A tyrosine stands out from a helix of the bacterial DNA-binding transcriptional regulator BolA, between a group of arginines and the edge of a β-strand. This surface is the target for an antibody Fv with a heavy and a light chain. All structures and binding effects described here come from a structure prediction model, not from experiments.

The target sequence is: MSTTAELPTTAALEAVLREKLAPTELEVIDESAAHAGHSGANAAGYGTHFRVRIASPMFDGNPRVARHRLVYDALQVFIAQGLHAIAIEVL

The starting design is: VH: EVQLVESGGGLVQPGRSLRLSCTASGFTFTAYSMSWVRQAPGKGLEWVAEIETKRDSYHTEYAESVKGRFTISRDDSKSIVYLQMNSLRTEDTALYYCTREEDLEIFSKDKLFTYFLVWGKGTTVTVSS VL: DIQMTQSPSSVSASVGDRVTITCRASQSISSDLNWYQQKPGKAPKLLIYAADELESGVPSRFSGSGSGTDFTLTISSLQPEDFASYFCQQSVTHPWTFGGGTKVEME

Numbering is sequential along each chain rather than by an antibody scheme. At the start, heavy CDR-H3 lies against that tyrosine, target Tyr72, and pairs its backbone with target Ile86 and Ile88. The light chain meets target Ala34, His35, His38 and His84.

What happens when the first step makes the replacement heavy p.Glu105Ile in CDR-H3? Predicted affinity increases, and this design becomes the running best. The glutamate rests against target Tyr72 and Ile86, whereas the isoleucine fits among target His68, Tyr72 and Ile88, keeping the backbone hydrogen bond to Ile86. A nonpolar side chain probably suits these ring and aliphatic neighbours better than a charge, even though the backbone of heavy Phe107 loses its hydrogen bond to target Tyr72.

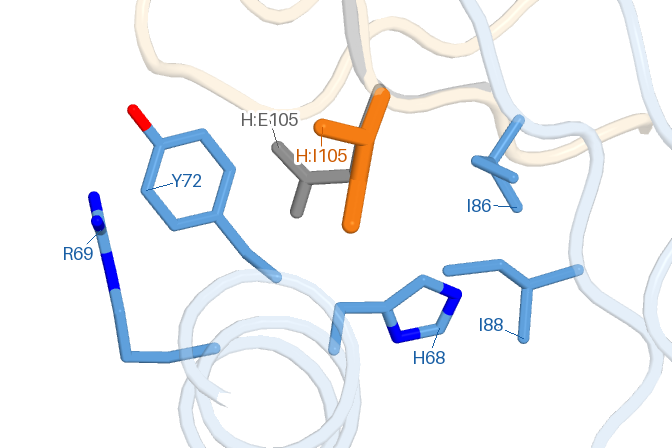
Heavy p.Glu105Ile is shown with the old side chain in gray, the new one in orange, and target His68, Arg69, Tyr72, Ile86 and Ile88 in blue. Each close-up shows one of several predicted models, with close polar atoms joined by dashes; the discussion ignores those that don't recur across predictions.

How does the neighbouring replacement, heavy p.Ile106Thr, fare? Predicted affinity holds about level, so the running best stays. Either side chain only grazes target His84 and Ala85, which may explain the indifference to polarity. Heavy Phe107 meanwhile trades contact with target Leu75 for His84.

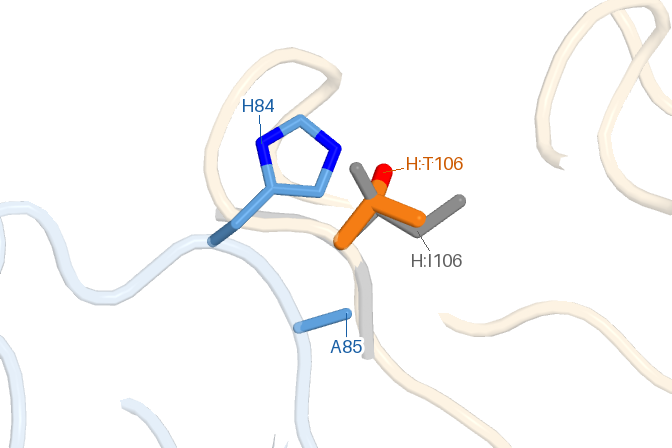
Heavy p.Ile106Thr appears beside target His84 and Ala85.

What follows from shortening a CDR-H3 side chain with heavy p.Leu104Val? The design is more likely to bind, by the model, and the valine is carried forward. Leucine lies across target Ala85, Ile86 and Ala87; valine gives up Ala85, while heavy Phe107 gains contact with target His84. Valine is β-branched and favors an extended backbone, so it may help the loop lie along the target strand.

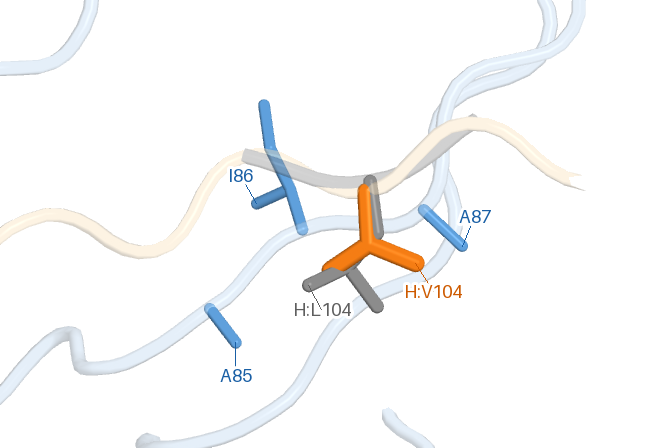
Heavy p.Leu104Val is drawn with target Ala85, Ile86 and Ala87.

Does the framework replacement light p.Tyr49Asn change anything? The predicted chance of binding is much the same, and the tyrosine stays. It only brushes target His35, and asparagine makes no lasting target contact, so little seems to be at stake.

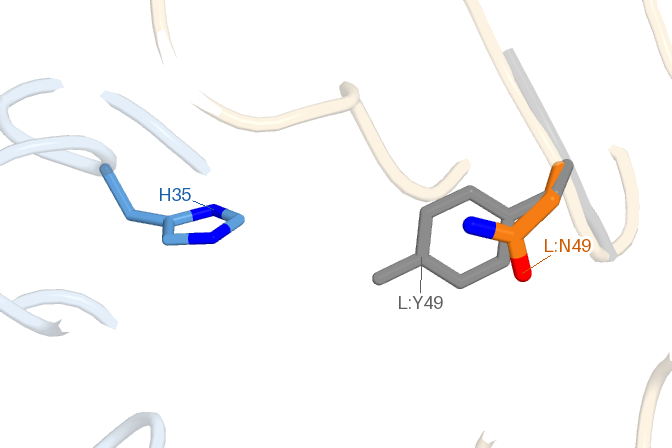
Light p.Tyr49Asn is shown near target His35.

What comes of pairing two CDR-H3 replacements, heavy p.Ile106Asp/p.Phe107Ile? Predicted affinity hardly moves, and neither is kept. Heavy Asp106 merely skims target His84. At heavy 107, isoleucine loses the phenylalanine's contacts with target Leu75, Ala85 and Ile86, but retains Tyr72, Ile79, Leu83 and His84, including the backbone hydrogen bond to His84. This largely hydrophobic patch appears not to require an aromatic ring, although the two replacements could offset each other.

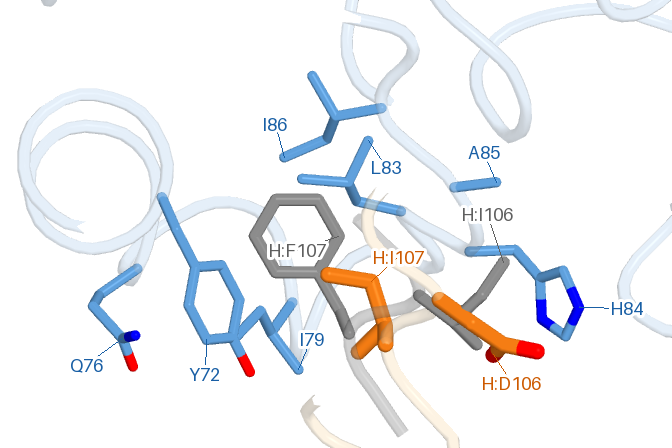
Heavy p.Ile106Asp/p.Phe107Ile appears with target Tyr72, Gln76, Ile79, Leu83, His84, Ala85 and Ile86.

With heavy Val104 in place, what does heavy p.Ile106Thr do? Again the design is about as likely to bind, by the model, and the running best is unchanged. Threonine, like isoleucine, stays at the fringe of target His84 and Ala85. Heavy Phe107 slips away from target Leu75 at no evident cost.

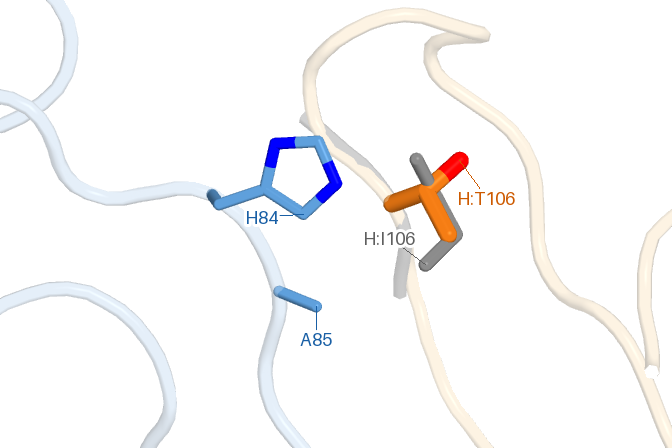
Target His84 and Ala85 are drawn next to heavy p.Ile106Thr.

How does heavy p.Ser33Tyr/p.Phe107Met, spanning CDR-H1 and CDR-H3, compare? Predicted affinity increases, and both replacements join the running best. Serine scarcely reaches target Arg64, while tyrosine lies against it, a common arrangement for an aromatic ring and an arginine. The flexible methionine keeps target Tyr72, Leu75, Ile79, Leu83 and His84 but releases Ala85 and Ile86. Its backbone regains the hydrogen bond to target Tyr72 as heavy Asp110 loses its own. Either replacement could supply the gain, and this step cannot separate them.

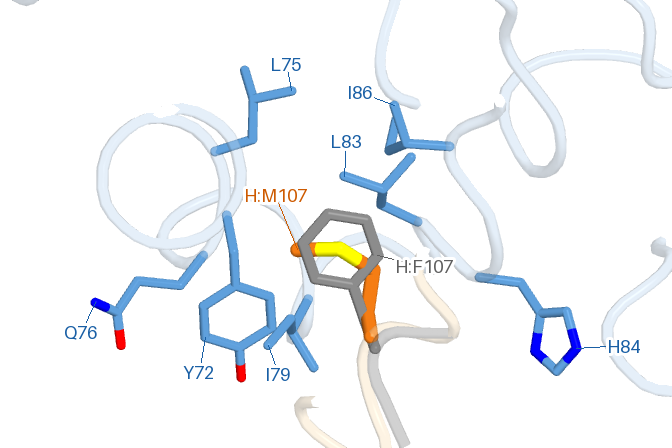
Heavy p.Phe107Met is shown among target Tyr72, Leu75, Gln76, Ile79, Leu83, His84 and Ile86.

What is the effect of heavy p.Tyr33Phe/p.Val104Leu? By the model, the design is less likely to bind, and it is set aside. Phenylalanine still meets target Arg64, without the hydroxyl. Leucine covers target Ala85, Ile86 and Ala87, where the valine now rests only on Ala87. The earlier comparison at heavy 104 makes leucine the likelier cause despite its wider contact, though the missing hydroxyl may contribute.

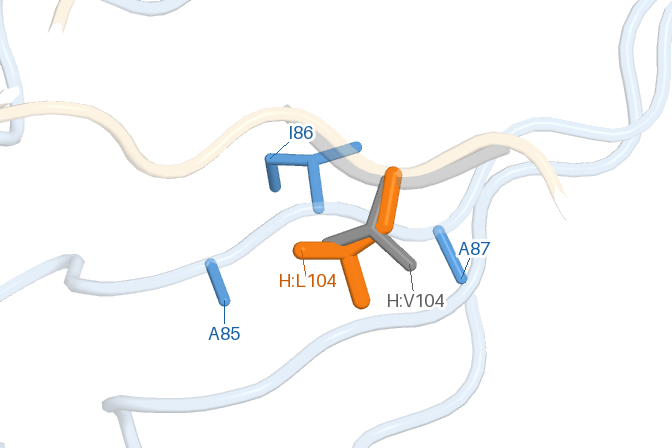
Heavy p.Val104Leu appears alongside target Ala85, Ile86 and Ala87.

Where does a larger side chain in CDR-H3, heavy p.Ile105Trp, lead? Predicted affinity decreases, so isoleucine remains. Tryptophan keeps target His68 and Tyr72 and adds side-chain contact with Arg69 and Ile86, but leaves Ile88. Heavy Met107 picks up target Ile86 while losing its backbone hydrogen bond to Tyr72. The bulky ring probably fits less well between helix and strand.

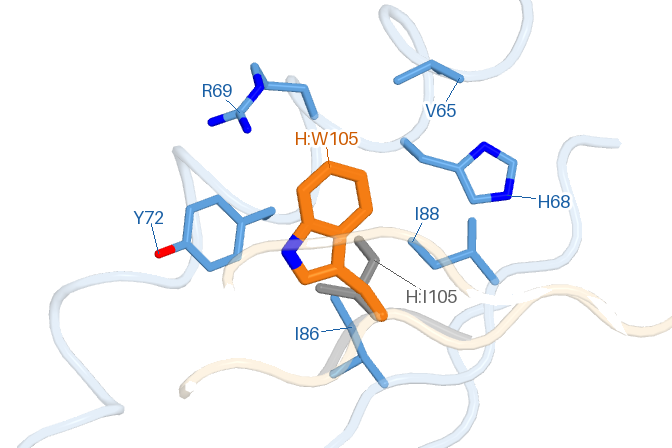
Heavy p.Ile105Trp is drawn with target Val65, His68, Arg69, Tyr72, Ile86 and Ile88.

How does the design respond to heavy p.Tyr32Arg/p.Val104Tyr? It becomes less likely to bind, by the model, and the running best stands. In CDR-H1, heavy Tyr32 hydrogen-bonds to target Arg51 and Glu89; arginine forms a salt bridge with Glu89 but brings positive charge near Arg51. Heavy Tyr104 spreads beyond target Ala87 to Ala85 and Ile86, as leucine does. Elsewhere, heavy Arg100 is no longer close to target Arg51, and light Leu54 loses its backbone hydrogen bond to target His38. The new repulsion, the added bulk or both may be responsible.

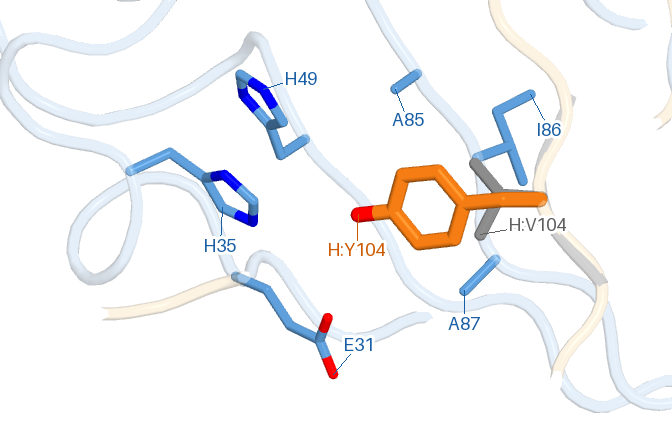
Heavy p.Val104Tyr is shown with target Glu31, His35, His49, Ala85, Ile86 and Ala87.

What does light p.Ser56Arg bring to CDR-L2? Predicted affinity stays about the same, and serine is retained. Serine touches target His35; arginine also reaches Ala34 and forms a salt bridge with target Glu31. The cost of desolvating and ordering a long side chain may cancel the benefit of that ion pair.

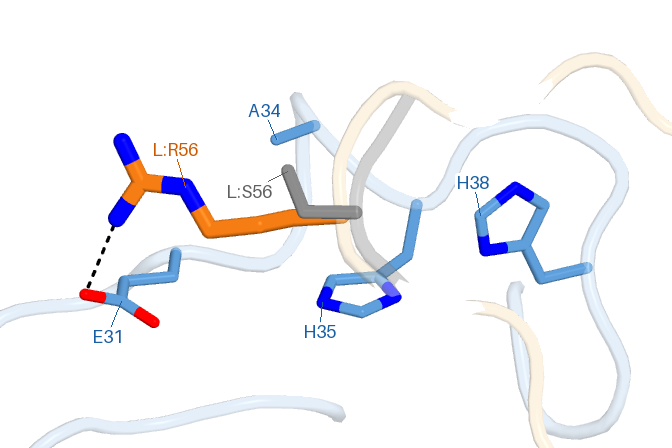
Light p.Ser56Arg appears with target Glu31, Ala34 and His35.

What results from exchanging rings in CDR-H1 with heavy p.Tyr33Trp? The model finds binding about equally likely, so tyrosine stays. Both rings lean on target Arg64, and the larger one finds no new partner.

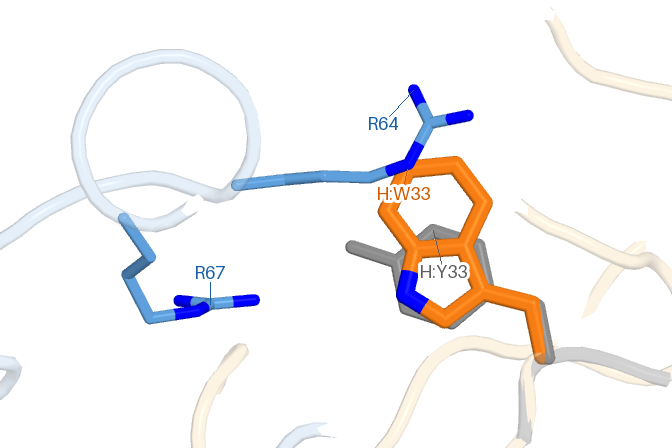
Heavy p.Tyr33Trp is drawn beside target Arg64 and Arg67.

How do two phenylalanines in CDR-H3, heavy p.Ile105Phe/p.Met107Phe, perform? Predicted affinity decreases, and the pair is dropped. Heavy Phe105 keeps target Tyr72 and gains Arg69, but leaves His68 and Ile88. Heavy Phe107 gains target Ala85 and Ile86, losing Leu75 and the backbone hydrogen bond to Tyr72. The parallel with tryptophan suggests that rings fit poorly at heavy 105, although removing the methionine may also matter.

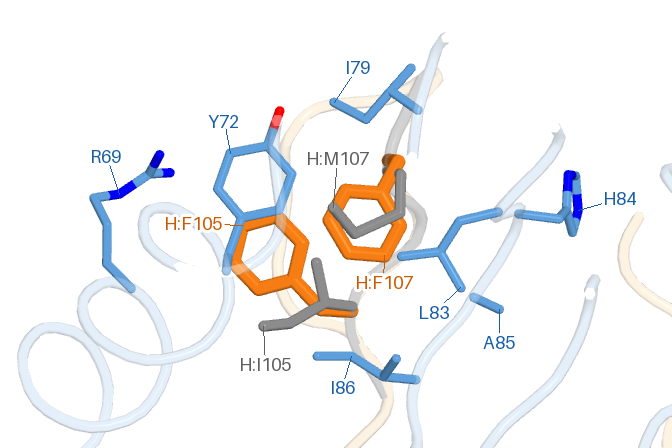
Heavy p.Ile105Phe/p.Met107Phe is shown with target Arg69, Tyr72, Ile79, Leu83, His84, Ala85 and Ile86.

What about a step on both chains, heavy p.Ile105Val/light p.Glu53Thr? This design is less likely to bind, by the model, and is not carried forward. Valine keeps the isoleucine's partners, target His68, Tyr72 and Ile88, with one carbon fewer. In CDR-L2, the glutamate rests on target His84 and hydrogen-bonds to it, whereas threonine hardly reaches it. The lost bond is a plausible cause, but so is looser packing around the valine.

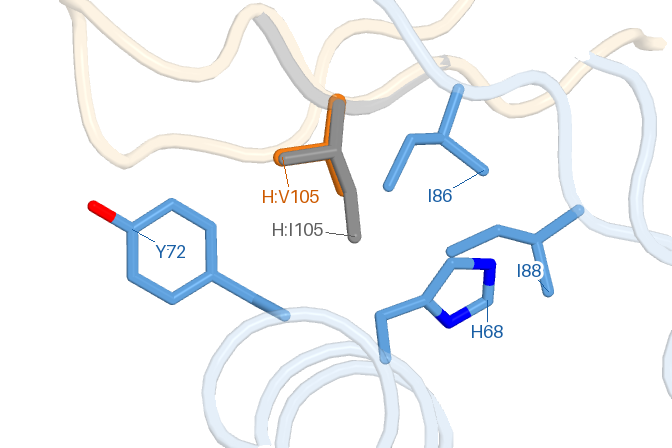
Heavy p.Ile105Val appears among target His68, Tyr72, Ile86 and Ile88.

Does removing a CDR-L2 charge with light p.Glu55Gln matter? Predicted affinity is essentially unchanged, and the glutamate stays. Both residues make only glancing contact with target His35 and His38, so the charge seems to contribute little. Heavy Val104 regains contact with target Ile86 without apparent benefit.

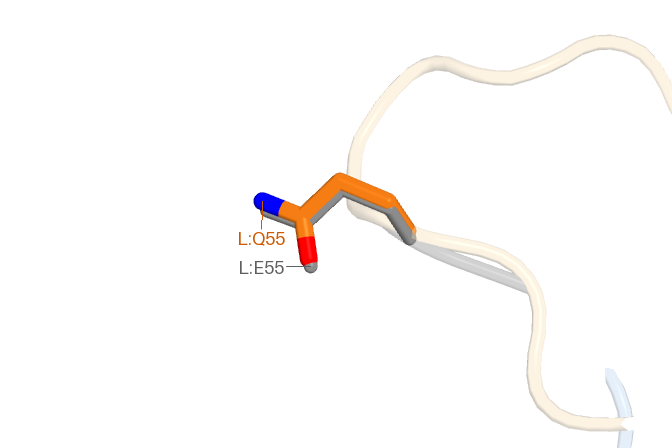
Light p.Glu55Gln is shown with no target residue near enough to draw.

The best design overall carries heavy p.Ser33Tyr/p.Leu104Val/p.Glu105Ile/p.Phe107Met. By the model, it is far more likely to bind than the starting design, and its interface is predicted with confidence.

Its sequence is: VH: EVQLVESGGGLVQPGRSLRLSCTASGFTFTAYYMSWVRQAPGKGLEWVAEIETKRDSYHTEYAESVKGRFTISRDDSKSIVYLQMNSLRTEDTALYYCTREEDVIIMSKDKLFTYFLVWGKGTTVTVSS VL: DIQMTQSPSSVSASVGDRVTITCRASQSISSDLNWYQQKPGKAPKLLIYAADELESGVPSRFSGSGSGTDFTLTISSLQPEDFASYFCQQSVTHPWTFGGGTKVEME

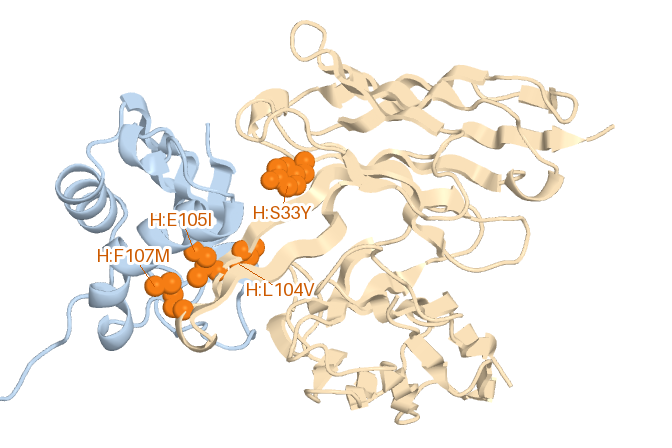
The whole final complex shows the target in pale blue, the binder in pale orange, and the side chains that differ from the start as orange spheres.

Against BolA, the predictions favor a CDR-H3 whose backbone at heavy 103, 105 and 107 pairs with target Ile88, Ile86 and His84. They prefer a compact valine at heavy 104 and a nonpolar isoleucine at heavy 105, between target His68, Tyr72 and Ile88. Methionine at heavy 107, on the hydrophobic patch, is favored together with tyrosine or tryptophan at heavy 33, against target Arg64.

Around this core, acidic heavy Asp56, Glu102, Asp103 and Asp110 pair with target Arg67, Arg51, Arg64 and Arg69, respectively, though no step tests them. The hydrogen bonds of heavy Tyr32 and light Glu53 look worth keeping, on the evidence of paired replacements only. The predictions argue against glutamate or a large ring at heavy 105, longer side chains at heavy 104, and possibly extra positive charge near target Arg51. The replacements tried at the periphery, at heavy 106 and light 49, 55 and 56, leave predicted affinity about where it is.